# Reading an antibody's interface with ParE

A glutamate projects from a helix of ParE, a plasmid stabilization system protein from Anaeroplasma, bringing negative charge to a surface lined with tyrosines and leucines. Our binder is an antibody Fv modelled against this surface. Every structure and outcome here is a computed prediction, untested by experiment.

Target: MHYKIEYSSIAENSLNEIYDYISNVLLGPRAAQIITLGIMSTINSLSELPKRNKLCDEIFLKNKNIRSTHFKNFKILYYIDDNSSTITIVNIFYSKRNINIVII

Starting binder: VH: EVQLVESGGGLVQPGGSLRLSCAASGFTFSNYAMSWVRQAPGKGPEWVANINSKGSEKHYVDSVKGRFTISRDNAKNSLYLQMNSLRAEDTAVYYCARHSYSGLYIEYWGQGTLVTVSS VL: DIQMTQSPSSLSASVGDRVTVTCRASEFRPLRLNWYQQKPGKAPKVLIYAAINLESGVPSRFSGSGSGTDFTLTISSLQPEDFATYYCQQESKTSQTFGQGTKLEIK

Structure prediction before any mutation:
């Protein structure tokens, strides 16, 4: 079953912030392109078999049925609405940062 | 059904002023960012200004900064564009535009109101 | 400031053809590309958002692809009602830029 993929405004902004940081702060615009394209490709693969990834361990996220996957050190949080056949990308962030806050 | 109805367009001389209004219905107006987008005859659309859902952040295309002011009244479900110091290049159909809830794209457009700046 | 270049500027095709329109942005921005259809005398209507996502109610013959700077709108089997001008659009937090358009004429 194919799912429609949708990005939350938080996720879209996070992806662009990741690009800007790698490109402008780390001075690696080619790496920024490779990383953000890899993240988007990983997200696009969720349109098939999106339940293969486990629910998040954090109770706040688990109670909202949020799942995670990753590309390199970047964690991708999403949830599935089976009624609309839609996957919503909730957030994207560098996983080595100790971030306990995921905004819905 | 979402509806956006623009009004206030017309013929005005260079240097003059107009105030455009957009009446919104069929959705919770205060939840959405809004834009004005214009389209000159025979040309593609050009974004003019946007305003966030609360009215606290406003942005303008460089060509209208200092001359145009976007505003909204969430109690009246209305969006406004005050246009001062009008120039011939401001001649266009002006569309009221509602962003998607995510803000990623313009989801709904009104029918437009024509502004003609000519002596 | 972002510049959007569409190609071709116009094209003619027959019903049933596969049609491809391209858009190149002057800046690399992930996901920041939308496609709009405009018929004569009407306001634009969104077809594709976030580069790949089909808006609700849009026929499945429309699809978007690409990322970064190079994006494509595809109509897999052209229908008579697809006669229109197509615009790409890229958005930042503080500005929005539309391409100059591709006019699609049906033979």
């Amino acid at each position: 079953m194919h799912y429609k993929i949708e990005y939350s405004s938080i996720a879209e902004n996070s992806l662009n912030e990741i690009y800007d940081y790698i490109s402008n702060v780390l001075l690696g615009p080619r790496a920024a392109q490779i990383i953000t394209l890899g993240i988007m490709s990983t997200i696009n693969s969720l349109s098939e078999l999106p339940k293969r990834n486990k629910l998040c361990d954090e109770i706040f996220l688990k109670n909202k049925n949020i799942r995670s996957t990753h590309f390199k050190n970047f964690k991708i949080l999403y949830y599935i609405d089976d009624n609309s056949s839609t996957i919503t990308i909730v957030n994207i962030f560098y996983s080595k940062r100790n971030i306990n806050i995921v905004i819905i | 059904e979402v509806q956006l109805v623009e009004s206030g367009g017309g013929l005005v001389q260079p240097g003059g002023s107009l105030r455009l209004s957009c009446a919104a219905s069929g959705f919770t107006f205060s939840n959405y960012a809004m834009s004005w987008v214009r389209q000159a005859p025979g040309k593609g659309p050009e974004w003019v200004a946007n305003i966030n859902s609360k009215g606290s952040e406003k942005h303008y295309v460089d060509s209208v900064k200092g001359r145009f002011t976007i505003s909204r009244d969430n109690a009246k479900n209305s969006l406004y564009l005050q246009m001062n110091s009008l120039r011939a290049e401001d001649t266009a159909v002006y569309y009221c535009a509602r962003h998607s809830y995510s803000g990623l794209y313009i989801e709904y457009w009104g029918q437009g109101t024509l502004v003609t700046v000519s002596s | 400031d972002i510049q959007m270049t569409q190609s071709p500027s116009s094209l003619s095709a027959s019903v049933g053809d596969r049609v491809t329109v391209t858009c190149r942005a002057s800046e690399f921005r992930p996901l920041r590309l939308n496609w709009y259809q405009q018929k004569p005398g009407k306001a634009p209507k969104v077809l594709i958002y976030a580069a790949i996502n089909l808006e609700s109610g849009v026929p499945s013959r429309f699809s978007g692809s690409g990322s970064g700077t190079d994006f494509t709108l595809t109509i897999s089997s052209l229908q008579p009602e697809d006669f229109a001008t197509y615009y790409c659009q890229q958005e930042s937090k503080t500005s929005q830029t539309f391409g100059q358009g591709t006019k699609l004429e049906i033979k």

Binder residues are marked HC (heavy chain) or LC (light chain) and numbered sequentially along each chain; unmarked residues belong to ParE. The glutamate is E12. Each round makes two swaps in the parent, the best design so far.

## CDR-L1 and the target helices

Are HC L104->V and LC L31->S likely to hurt the interaction? Yes, the prediction is far worse. In the parent, HC L104 of CDR-H3 rests on E12, while LC L31 nestles against Y7, E12 and L15. The variant has no reliable placement. Both swaps shorten a leucine, so lost nonpolar packing is a plausible cause.

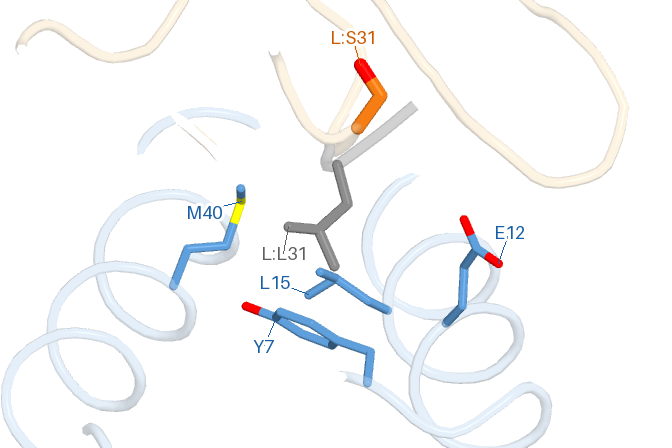
LC L31->S near Y7, E12, L15 and M40, with the old side chain gray, the new one orange and target residues blue. The close-ups each come from a single predicted structure, whose polar contacts are dashed; the text follows the consensus of the predictions, so the two can differ.

Does a variant with LC P30->E and LC Y49->E gain or lose affinity? It is predicted to lose a great deal. LC P30 lies against L15, N16, Y19 and T36 and hydrogen-bonds to N16 through its backbone; LC Y49, in the framework, only grazes E6. The variant cannot be placed with confidence. Two added negative charges may sit badly on a surface already carrying E6, E12 and D20.

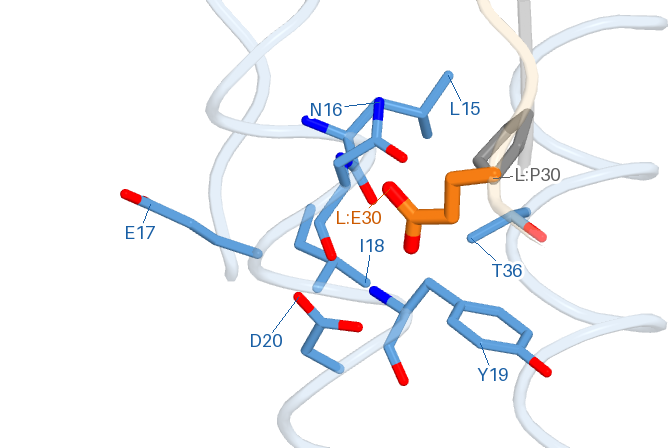
LC P30->E, laid onto the parent's pose, near L15, N16, Y19, D20 and T36.

Might LC F28->H with LC E55->D be expected to bind more poorly? No, it should bind better, and it becomes the parent. LC H28 keeps the phenylalanine's contact with Y19 but gives up Q33 and L37, while LC D55 newly brushes H2. The whole pose shifts: HC S102 gains hydrogen bonds to E6, and HC R98 approaches the like-charged K4. LC R29 loses its salt bridge to D20, and LC P30 its hold on L15 and N16. The gain may owe more to this repositioning than to either new side chain.

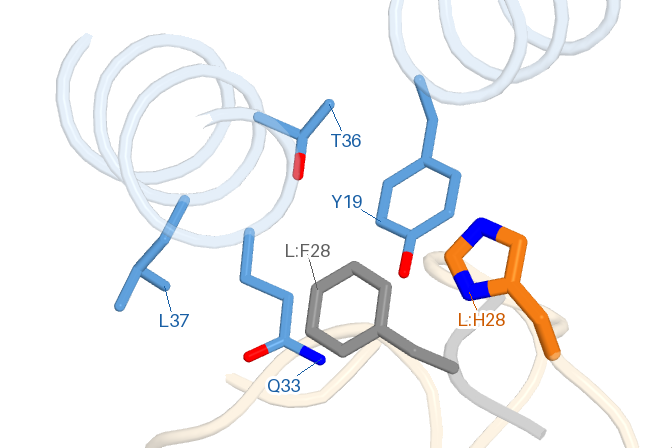
LC F28->H near Y19, Q33, T36 and L37.

## The framework and the target strand

If HC Y105->F and LC Y49->R go in, is the complex more or less stable? Much less stable, by prediction. In the shifted parent, LC Y49 lies against I5 and hydrogen-bonds to its backbone, while HC Y105 skims K4. No dependable pose emerges for the variant. Arginine may fit poorly where the ring sat, especially near positive K4.

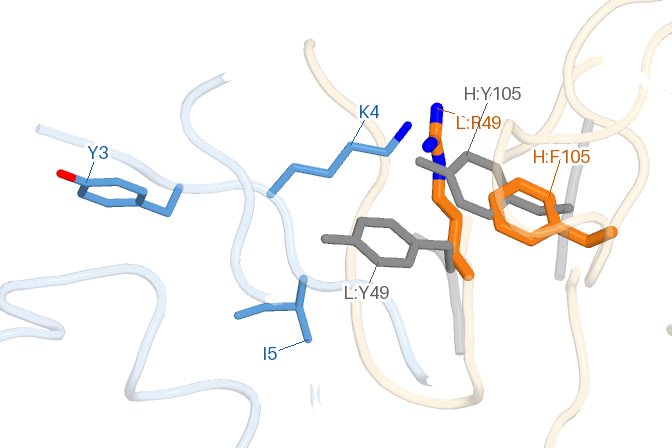
LC Y49->R and HC Y105->F near Y3, K4 and I5.

What do HC Y105->G and LC Y49->F mean for binding? Sharply reduced binding is predicted, again without a trustworthy pose. Phenylalanine keeps the ring of LC Y49 but lacks the hydroxyl that could bond to the I5 backbone. Glycine removes the entire HC Y105 side chain and may loosen CDR-H3, so we cannot blame the hydroxyl alone.

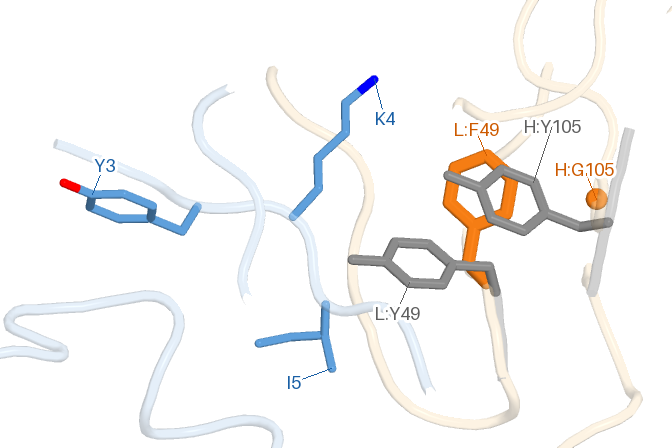
LC Y49->F and HC Y105->G near Y3, K4 and I5.

After HC Y101->K and LC Y49->Q, does the binder attach better? No, it is modelled to attach less well. HC K101 loses the tyrosine's faint contact with E6. LC Q49 merely brushes K4 and I5, without the earlier packing or hydrogen bond. The pattern suggests that LC position 49 needs both ring and hydroxyl, although every test includes a second swap.

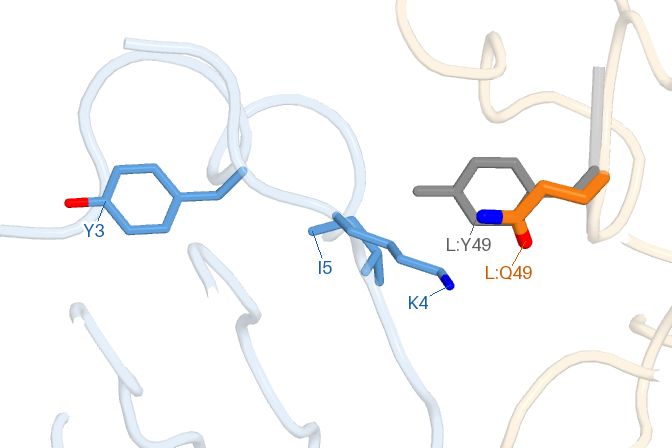
LC Y49->Q near Y3, K4 and I5.

## CDR-H3 beside the glutamate

Are HC K54->D and HC L104->R likely to harm the interaction? No, they are predicted to help, and both carry forward. HC position 54, in CDR-H2, makes no lasting contact either way. Where HC L104 simply leaned on Y7, arginine hydrogen-bonds to the Y7 backbone and forms a salt bridge with E12. Its reach and charge probably outweigh what is lost: some HC S102 contacts with E6, and the packing of LC I52 on S41.

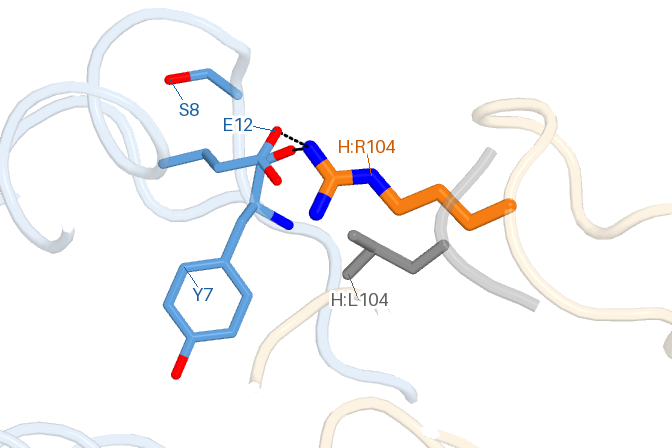
HC L104->R near Y7, S8 and E12.

Is affinity gained or lost with HC R104->S and HC Y105->L? The model expects a loss. HC S104 is too short to keep the bonds to Y7 and E12, whereas HC L105 skims K4 much as tyrosine did. LC R29 picks up a salt bridge to E12 and LC Y49 settles against K4, but these apparently do not replace the CDR-H3 arginine.

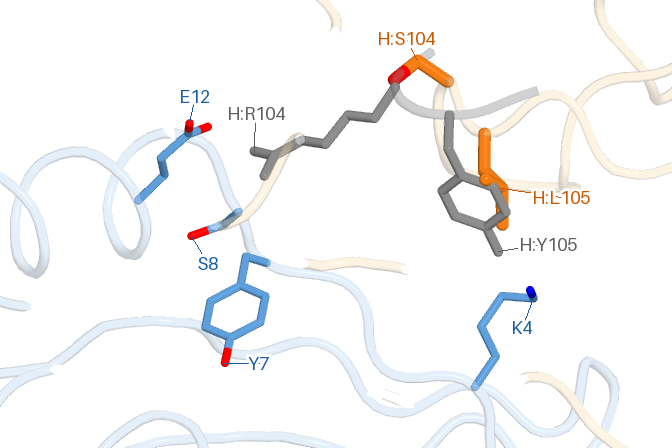
HC R104->S and HC Y105->L near K4, Y7, S8 and E12.

## The light-chain loops

Should we expect poorer binding from LC H28->F with LC N53->S? No, better binding is predicted, making this the new parent. The restored phenylalanine spreads over Y19, Q33, T36 and L37, where histidine reached only Y19. In CDR-L2, LC S53 hydrogen-bonds to N44, which the asparagine only rested against. Packing also grows between HC R104 and E12, LC P30 and L37, and LC I52 and S41. Either swap could contribute, and histidine's earlier success may have depended on its partner swap or that background.

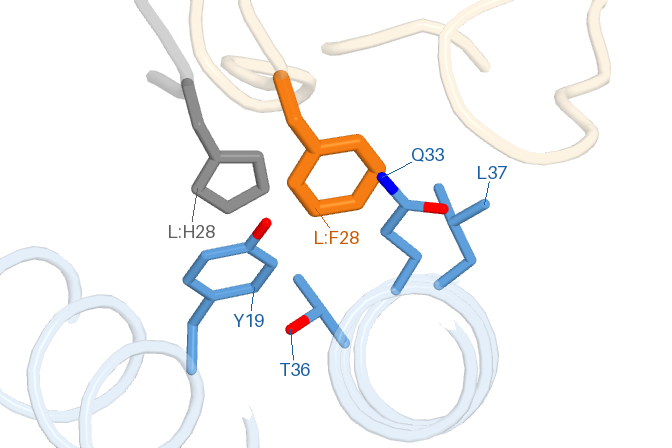
LC H28->F near Y19, Q33, T36 and L37.

Would LC F28->Y and LC I52->F make the complex more or less stable? Less stable, the prediction says. LC Y28 still covers Y19, Q33 and L37, adding hydrogen bonds to T36 and the Q33 backbone. LC F52 keeps the isoleucine's contacts with M40 and N44, trades S41 for L37, and bonds to N44 through its backbone. These contacts do not explain the decline, though the larger groups may fit less comfortably. Extra hydrogen bonds are no guarantee of improvement.

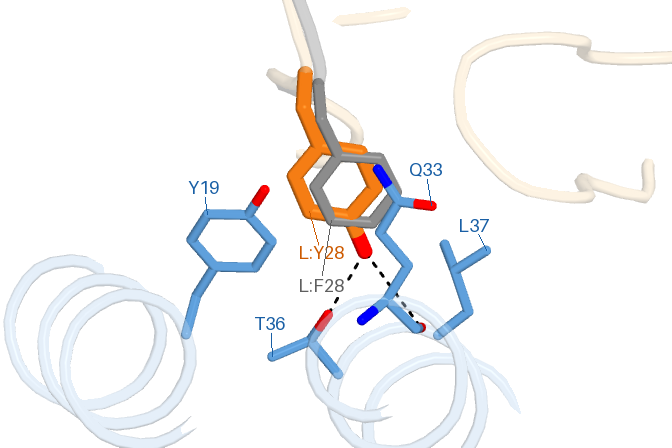
LC F28->Y near Y19, Q33, T36 and L37.

How do LC L31->G and LC S53->T affect binding? It is predicted to fall steeply, and the variant finds no convincing pose. LC L31 now fills the space among Y7, E12, L15 and M40, which glycine cannot do. Threonine retains a hydroxyl that could serve N44 as serine does. As with LC L31->S, losing the leucine is the likelier culprit.

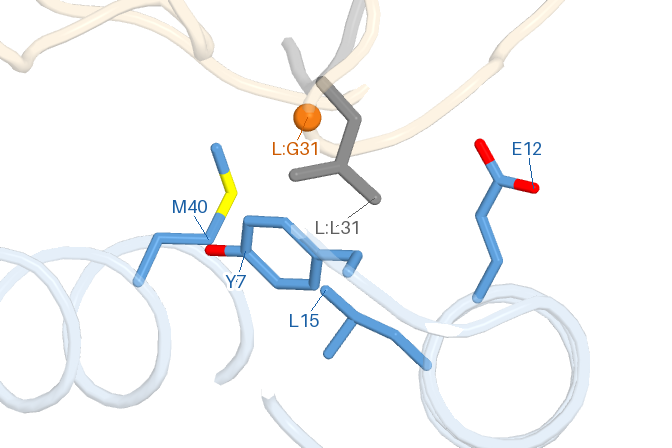
LC L31->G near Y7, E12, L15 and M40.

With LC P30->K and LC S56->P, does the binder hold on better? No, its predicted hold is far weaker. LC P30 sits on L37 and M40; lysine lies against L15, Y19 and T36 instead. LC P56 presses on H2 and K4, where serine only grazed H2, and K4 gains bonds to HC Y105 and LC D55. But LC F28 leaves Q33 and T36, and HC R104 loses its packing on E12. The rigid proline at LC position 30 may be what keeps CDR-L1 seated.

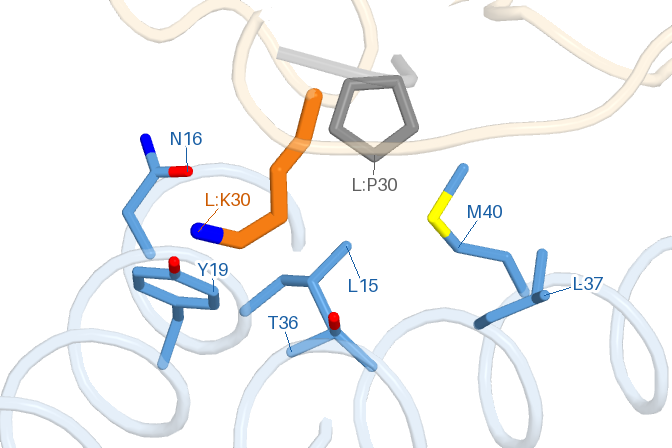
LC P30->K near L15, N16, Y19, T36, L37 and M40.

Are LC R29->N and LC E91->Q likely to weaken the interaction? No, they should strengthen it, by prediction, and the variant becomes the parent. Neither position, in CDR-L1 and CDR-L3 respectively, touches ParE consistently before or after. Both swaps replace a charge with a neutral amide, but the contacts leave the gain unexplained.

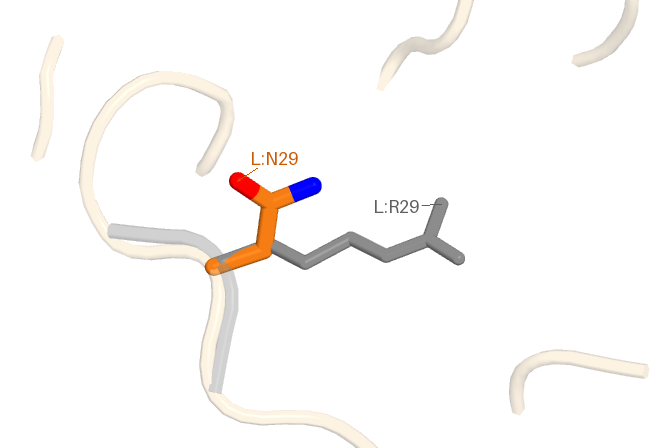
LC R29->N, with no target residue close enough to draw.

Does affinity rise or fall with LC R32->Y and LC D55->V? Predicted affinity falls a long way. LC Y32 still touches and hydrogen-bonds to E12, but cannot supply the arginine's salt bridge. LC V55 loses the light contact with H2. Elsewhere, HC S102 lets go of E6, HC R104 of the S8 backbone, and LC Y49 no longer packs against I5. Losing a positive partner for E12 may unsettle the wider interface.

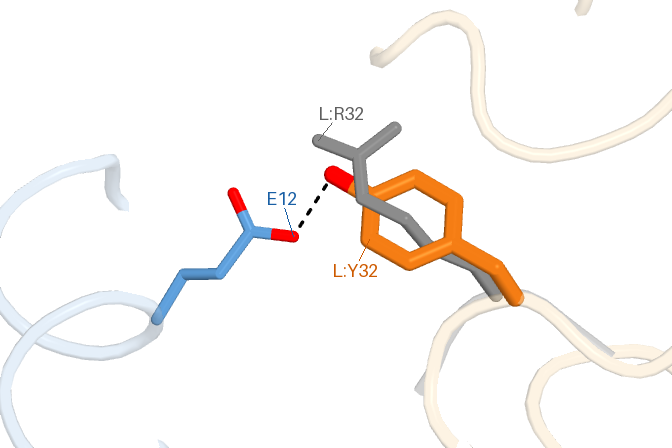
LC R32->Y near E12.

Might HC Y101->W with LC D55->E bind more poorly? No, predicted binding is similar, and the parent stays. HC W101 grazes E6 just as tyrosine does. The longer LC E55 forms a salt bridge with K4 in place of the faint H2 contact. New hydrogen bonds join HC Y105 to K4 and the LC I52 backbone to N44, but HC R104 loses S8 and LC L31 loses M40. Gains and losses seem to cancel.

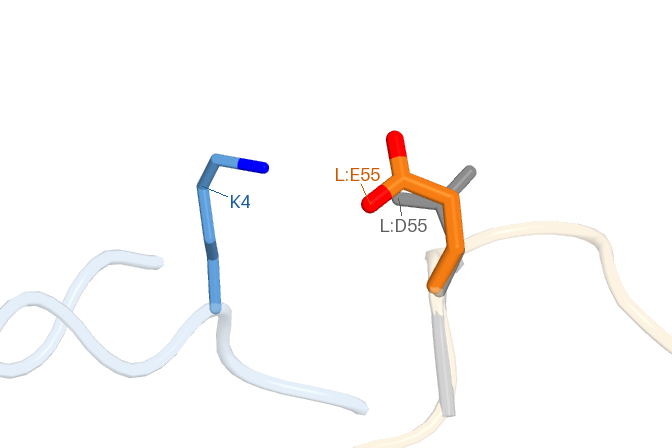
LC D55->E near K4.

If LC F28->M and LC S53->G go in, is the complex more or less stable? It is computed to be far less stable. LC M28 gives up the ring's packing across Y19, Q33, T36 and L37, making only a backbone hydrogen bond to Q33. LC G53 hardly reaches N44, and HC R104 loses its bond to S8. Weakening two anchors together probably accounts for the drop.

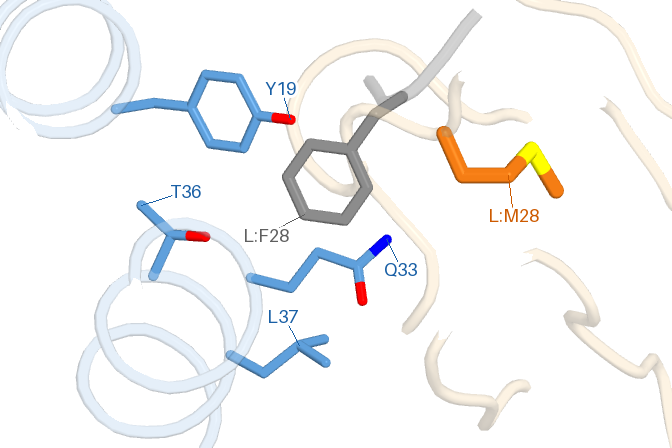
LC F28->M near Y19, Q33, T36 and L37.

## What ParE asks of a binder

The best design carries HC K54->D and L104->R, together with LC R29->N, N53->S, E55->D and E91->Q. Its modelled interface is confident, and its predicted binding is far better than the starting design's.

Final binder: VH: EVQLVESGGGLVQPGGSLRLSCAASGFTFSNYAMSWVRQAPGKGPEWVANINSDGSEKHYVDSVKGRFTISRDNAKNSLYLQMNSLRAEDTAVYYCARHSYSGRYIEYWGQGTLVTVSS VL: DIQMTQSPSSLSASVGDRVTVTCRASEFNPLRLNWYQQKPGKAPKVLIYAAISLDSGVPSRFSGSGSGTDFTLTISSLQPEDFATYYCQQQSKTSQTFGQGTKLEIK

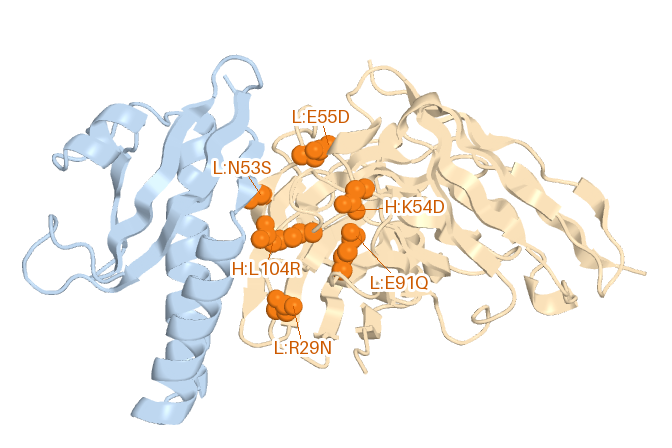
The whole final complex, with ParE pale blue, the binder pale orange and side chains that differ from the start as orange spheres.

Since swaps always come in pairs, individual preferences remain inferences. The predictions favor two arginines at E12, HC R104 and LC R32, with HC R104 also bonding to the backbone of Y7 and S8. Across the helices they favor nonpolar packing: LC F28 on Y19 and L37, LC P30 on L37 and M40, LC L31 between Y7 and M40, and LC I52 against M40, S41 and N44.

Polar contacts complete the modelled site. LC Y49 bonds to the I5 backbone, the small hydroxyls of LC S53 and HC S102 serve N44 and E6, and HC E107 pairs with K4.

The predictions argue against shrinking LC L31, putting a charge at LC position 30, replacing LC Y49 or either arginine at E12, and adding polar bonds at the expense of existing packing.